A lone aspartate stands out among the lysines and arginines of this binding site, which is formed by strands and loops of small ribosomal subunit protein uS17 from an unclassified Candidatus Omnitrophota bacterium.

The target sequence is: MEAMSRRKHKIGIVVSDSMEKTIVVRIGRSAKHPVYGRIMSKSRKVMAHDEKKEAKAGDRVSIEETRPLSKNKRWRLIEVLK

The starting design, a helical minibinder of 86 residues, is: DPEDEGLSEEDRERARRIRNLLEFGMNELEEVKNAEFEDEDERREKIDMLEEVLGAILKLARKIKGISPRLRRRIRRFRRAVRALQ

Structure prediction before any mutation:
């Protein structure tokens, strides 16, 4: 129960879909005005599990943080957004 | 999207994906143009990311037969802007 209530959701853009049941997603937003130095969000690249191979490069996606599925894969695909 | 008239459904999906990548890439490009980077490694990381996005766009574009002139111009503009950063 507690783990489910603390799951993080992120929206990002798929930049690669060539791996087996795995997409590479860039999340975060461009810093619009880094007026105050280091308070900007940077684009990050994460790997997410795509069990049904639904997402392709260029899709906007909603992903959810999970327990580690592999060394570098801690996210899973929730929904392909248009 | 009216500019995709005449494309197959598969190519319309590719065009949609290109537009998503362009929107993301242009937003990040604007950040690079407006920012003052404290070190060259940070700037290089942003440029590498923009090149990654451009690569994904070009991969999709090669598969579309009859891509719209407007979309082609947007890709060309983004490509030139990314390359000018180097």

All structures here, and all gains or losses in binding, are computed predictions that no experiment has checked. Each candidate makes one or two replacements in the binder and is compared with the parent, the best design so far.

At the start, the binder's first helix lies across the target's strands. Its Arg16 and Arg17 form salt bridges with that aspartate, Asp59, its Glu23 pairs with target Arg60, and its Leu21 and Phe24 rest against target Ile13. From the second helix, Glu52 reaches target Arg26 and Lys45.

Q: What does E42D, in the second helix, do?

A: The model finds the candidate about as likely to bind, and the parent stays. Neither binder Glu42 nor the aspartate makes a lasting contact with the target, so shortening the side chain while keeping its charge has little to disturb.

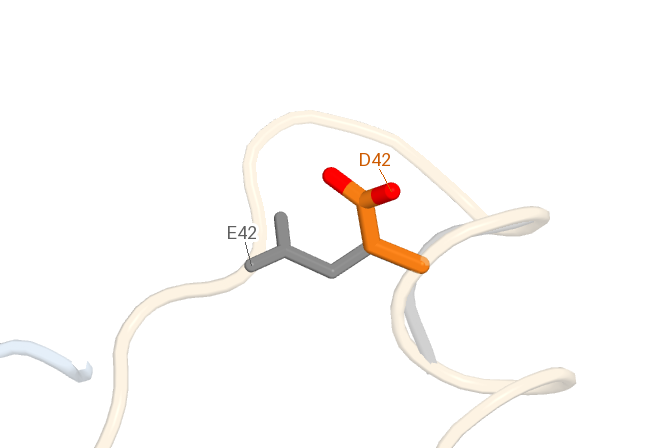
E42D, with the old side chain gray and the new one orange; target residues, blue in these close-ups, are too distant to appear. Only one of the repeated predictions is pictured each time, with dashes for its possible hydrogen bonds; the discussion ignores those that don't recur across predictions.

Q: How does the pair R17K and E52D fare?

A: It is far less likely to bind, by the model, and is dropped. In the parent, binder Arg17 lies along target Lys56 through Asp59, while Glu52 touches target Val15 and bridges to Arg26 and Lys45. In the candidate the pose shifts: Lys17 meets target Ser18, Asp52 meets target Met47 and Asn72, and binder Arg16 loses Asp59. Both replacements keep their charge, so reach and shape probably matter, though their effects cannot be separated.

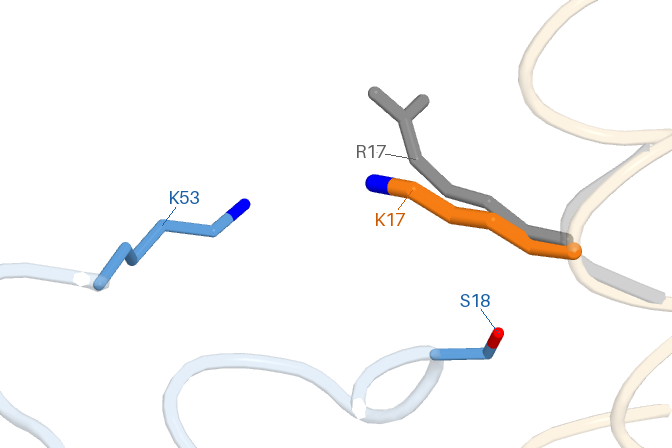
R17K near target Ser18 and Lys53, with the old binder laid onto the new pose.

Q: What follows from R16N with E28G, both in the first helix?

A: The model rates binding far less likely, so neither is kept. Binder Arg16 pairs with target Asp59 and leans against Lys82, whereas Glu28 only grazes target Arg29 and Ser43. Neither new residue holds a contact. The lost salt bridge is a plausible cause, but glycine also tends to destabilize helices, and either could contribute.

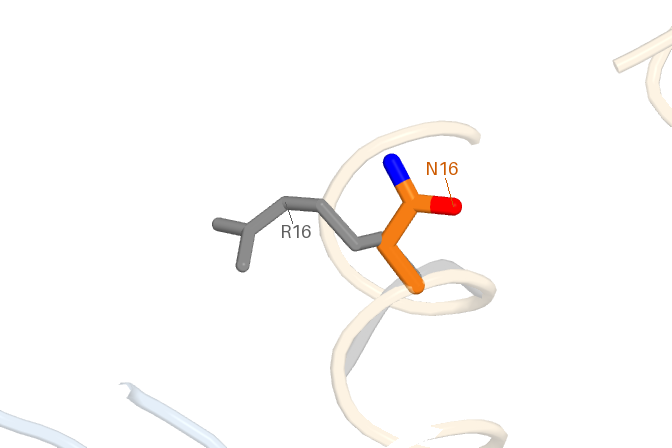
R16N, with no target residue close enough to be drawn.

Q: And if the first helix takes E23A and E28K?

A: This candidate is less likely to bind, by the model, and the parent stands. Alanine cannot maintain binder Glu23's salt bridge with target Arg60. Lys28 brushes target Gly28 and Arg29, bringing positive charge toward an already basic surface. Both changes look electrostatically unfavorable, but neither is tested alone.

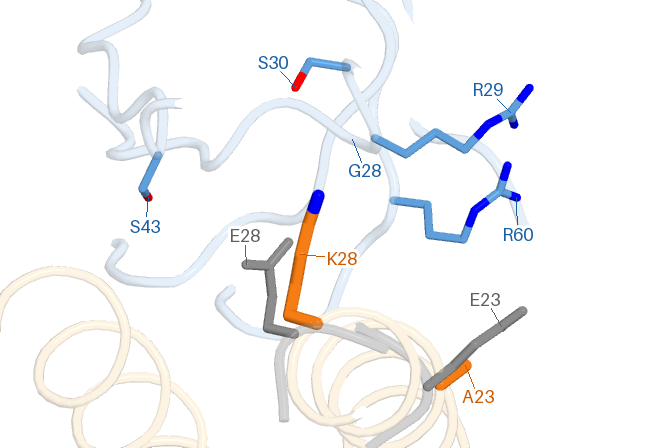
E28K and E23A with target Gly28, Arg29, Ser30, Ser43 and Arg60.

Q: What about E9P in the first helix together with E38K in a loop?

A: By the model, the candidate is more likely to bind, and it becomes the parent with both replacements. Neither position has a steady contact with the target before or after, so contacts do not explain the gain. Proline can suit the start of a helix, and the pair makes the binder less negative, but any link to the outcome is conjecture.

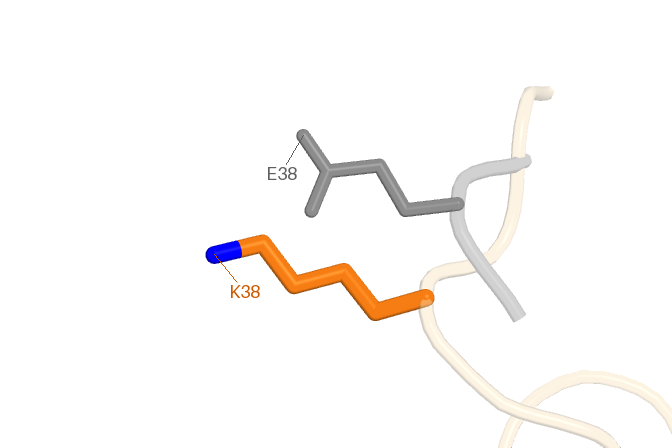
E38K, with no target residue within drawing range.

Q: Where does L60F, in the second helix, lead?

A: To a design the model considers less likely to bind, which is set aside. Binder Leu60 just reaches target Ala57, and phenylalanine presses against it more fully. However, the pose shifts. Binder Arg17 loses Ala57, Asn20 no longer rests against target Arg60, and Lys46 nears the like-charged target Arg26. Although Glu52 gains a hydrogen bond to target Ser16, the larger ring appears to unsettle more than it adds.

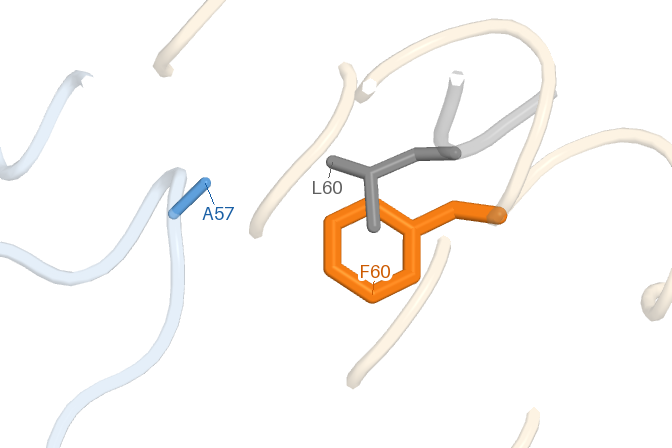
L60F beside target Ala57.

Q: What is the effect of E31A, late in the first helix?

A: Binding becomes more likely in the model, and this candidate takes over as parent. Binder Glu31 lies against target Ser41, while the alanine sits against target Ser30. Binder Glu28 now hydrogen-bonds to both the side chain and backbone of Ser30, and Phe24 gains contact with target Ser43. A small, helix-friendly residue seems to let this end of the helix settle against the target's loop.

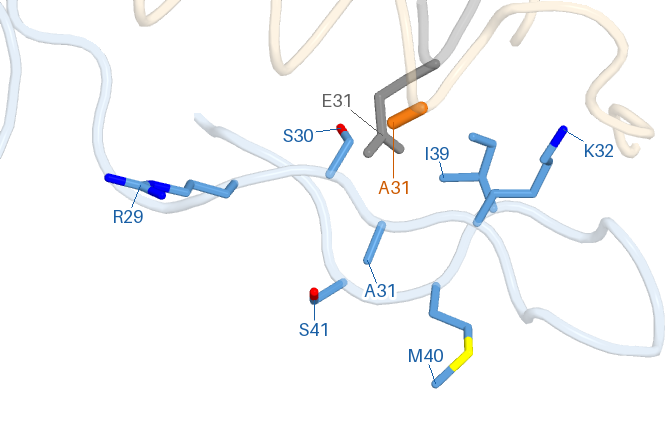
E31A with target Arg29 through Lys32 and Ile39 through Ser41.

Q: How does N27V, one helical turn earlier, compare?

A: It leaves the design less likely to bind, by the model, and is not carried forward. Binder Asn27 lightly touches target Arg29 and Ser30, and valine retains only the touch on Ser30. Binder Lys46 gains a hydrogen bond to target Ser41, but Phe24 loses target Ser43 and Ala35 loses target Ile39. A branched, nonpolar side chain may sit awkwardly in a helix facing this polar loop.

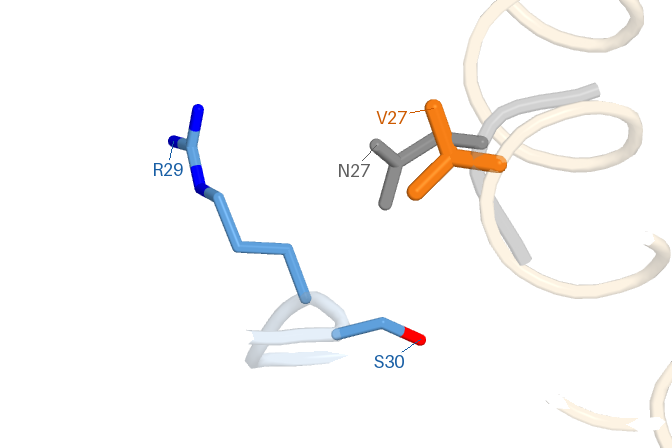
N27V next to target Arg29 and Ser30.

Q: What comes of E40D, at the start of the second helix?

A: The modelled likelihood of binding is essentially unchanged, and the parent remains. As at binder position 42, neither acid engages the target steadily, which probably makes their difference in length unimportant.

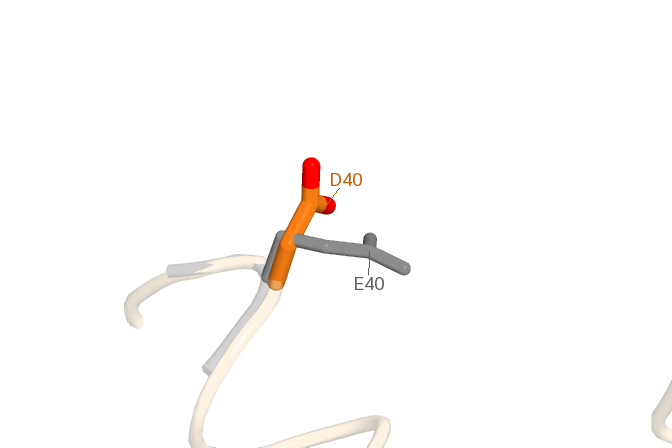
E40D, with no target residue near enough to show.

Q: What does the model make of R17E?

A: It finds the candidate far less likely to bind, and the replacement is discarded. Binder Arg17's salt bridge with target Asp59 disappears, and the binder adopts a different pose. There Glu17 hydrogen-bonds to target Ser16, Ser18 and the backbone of Asp17, close to that aspartate's negative charge. Repulsion from Asp59 plausibly adds to the loss of arginine's fit, and the new hydrogen bonds do not compensate.

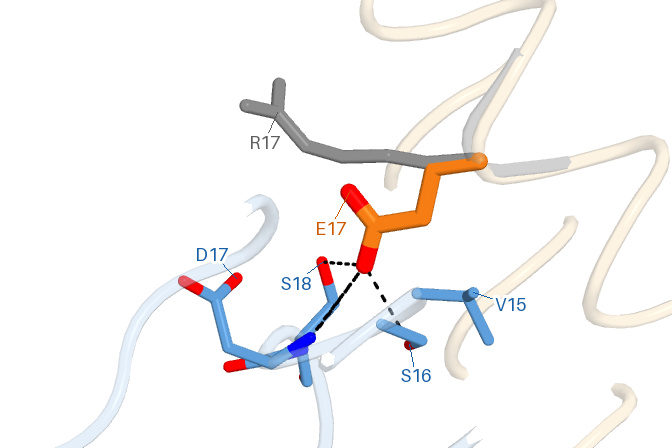
R17E with target Val15, Ser16, Asp17 and Ser18, the old binder laid onto the new pose.

Q: What happens with N20F, in the middle of the first helix?

A: The design is far less likely to bind, by the model, so the parent is retained. Binder Asn20 hydrogen-bonds to the backbone of target Gly58 and to Arg60. With phenylalanine, no reliable binding arrangement emerges. The ring cannot supply those bonds and is probably too bulky for the space.

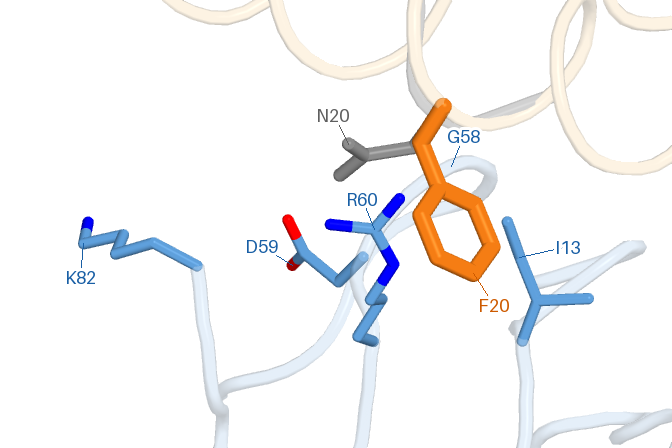
N20F laid onto the parent's pose, with target Ile13, Gly58, Asp59, Arg60 and Lys82.

Q: How do K46R and E52Q, both in the second helix, turn out?

A: Together they make binding less likely in the model, and both are dropped. Binder Lys46 hydrogen-bonds to target Ser30, whereas arginine only skims target Ile39 and Lys42. Neutral Gln52 gives up the salt bridges to target Arg26 and Lys45 and scarcely meets Val15. Binder Phe24, Glu28 and Lys33 also lose contacts. The missing charge is a reasonable suspect, but Arg46 may share responsibility.

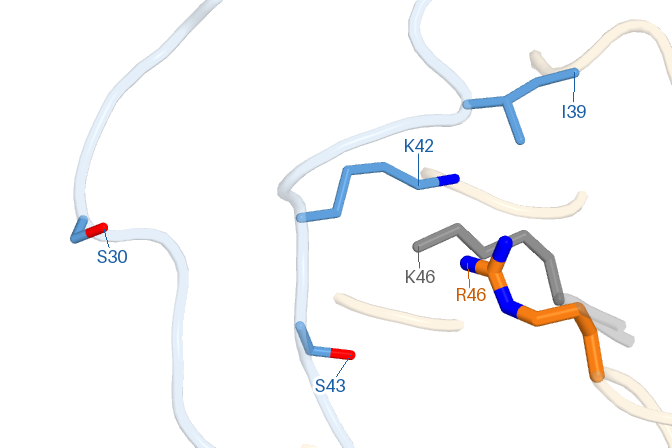
K46R with target Ser30, Ile39, Lys42 and Ser43.

Q: What does M49F, also in the second helix, bring?

A: The model judges this candidate less likely to bind, and it is passed over. Both methionine and phenylalanine lie against target Arg26, but binder Phe24, which shares that arginine, loses target Ser43. Flexible methionine may accommodate its neighbor better than a rigid ring does.

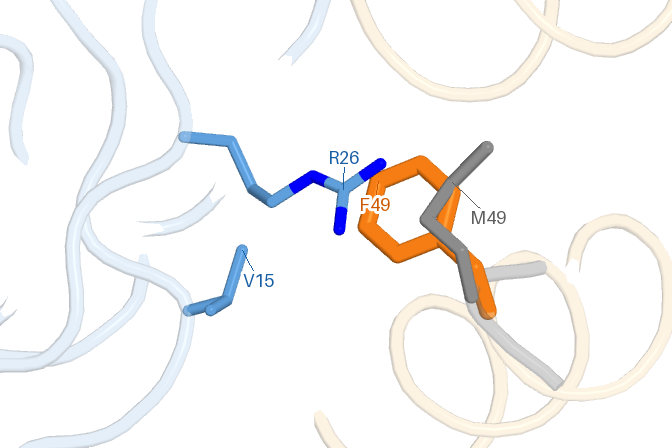
M49F with target Val15 and Arg26.

Q: What about D48N in the second helix with R83E in the third?

A: Binding is about equally likely, by the model, and the parent is unchanged. Neither position holds a target contact in either design. Binder Lys33 loses its backbone hydrogen bond to target Lys32, which suggests that this bond is not essential.

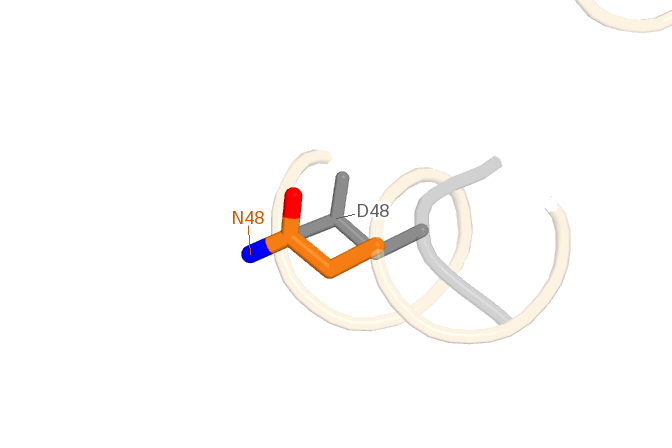
D48N, with no target residue close enough to appear.

Q: What results from R17Q combined with N34W in the loop?

A: By the model, the candidate is far less likely to bind, and it is rejected. Binder Arg17 pairs with target Asp59, while Asn34 merely grazes target Lys32. The candidate has no dependable pose from which to read new contacts. Glutamine cannot form a salt bridge, and its result fits those of lysine and glutamate at position 17, although tryptophan may also contribute.

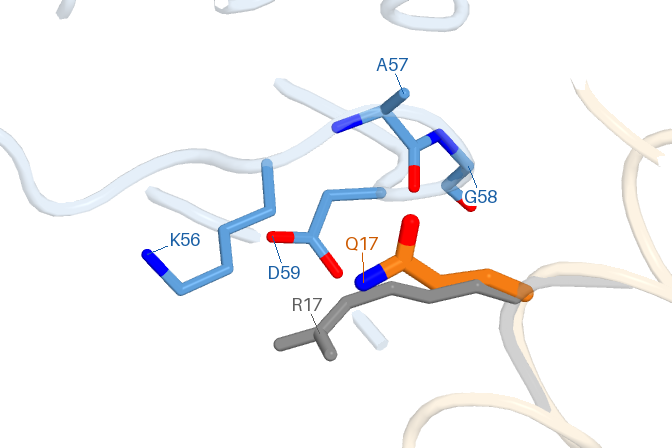
R17Q laid onto the parent's pose, with target Lys56, Ala57, Gly58 and Asp59.

Q: How does E28L, in the first helix, fare?

A: It is far less likely to bind, by the model, and the parent stays. Leucine cannot make binder Glu28's hydrogen bonds to target Ser30 and finds no stable contact. The pose shifts, bringing binder Met49 against target Val15 and Lys45, while Asn20 loses its hydrogen bond to target Arg60, Phe24 loses Ser43 and Ala31 loses Ser30. Glutamate appears to anchor this end of the helix.

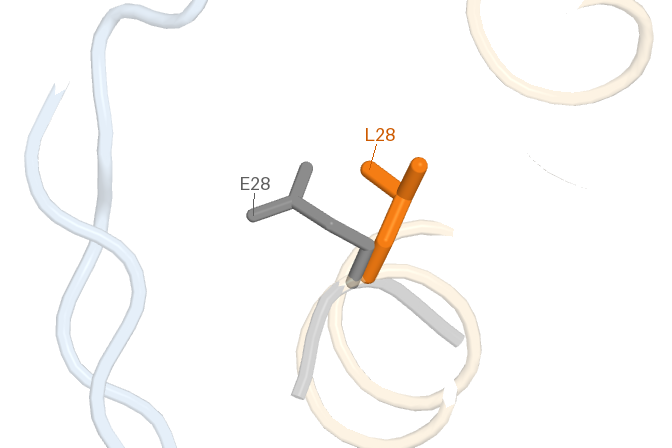
E28L, with no target residue close enough to be drawn.

The best design overall carries E9P, E31A and E38K. By the model, it is far more likely to bind than the starting design, and its interface is predicted with confidence.

Its sequence is: DPEDEGLSPEDRERARRIRNLLEFGMNELEAVKNAEFKDEDERREKIDMLEEVLGAILKLARKIKGISPRLRRRIRRFRRAVRALQ

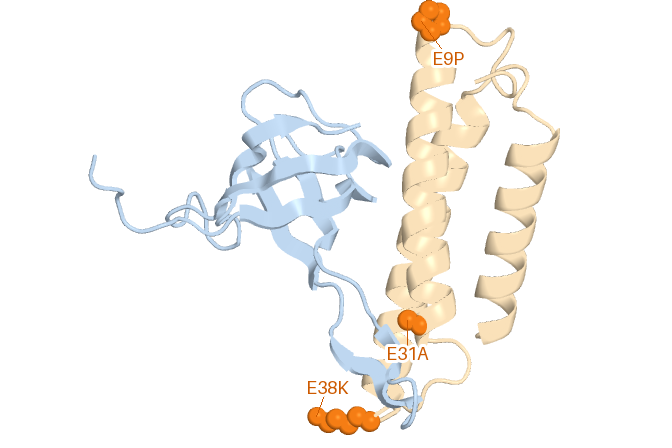
The final complex, with the target pale blue, the binder pale orange and the side chains that differ from the start as orange spheres.

The predictions favor a binder whose first helix presents arginines at positions 16 and 17 to target Asp59, and a compact, polar asparagine at 20 to Gly58 and Arg60. They favor glutamates at binder positions 23, 28 and 52, facing target Arg60, Ser30 and the Arg26 and Lys45 pair respectively, although the evidence for 16, 23 and 52 comes from paired replacements. Binder Leu21 and Phe24, never varied, cover target Ile13. Small alanine suits binder position 31, and flexible methionine suits 49. Pro9 and Lys38 are favored as a pair, without a contact to explain why.

The predictions argue against phenylalanine at binder positions 20, 49 and 60, against valine at 27 or leucine at 28 beside the target's polar loop, and against giving up Arg17. Even a replacement that adds contacts is disfavored here when it pulls the first helix away from its existing partners.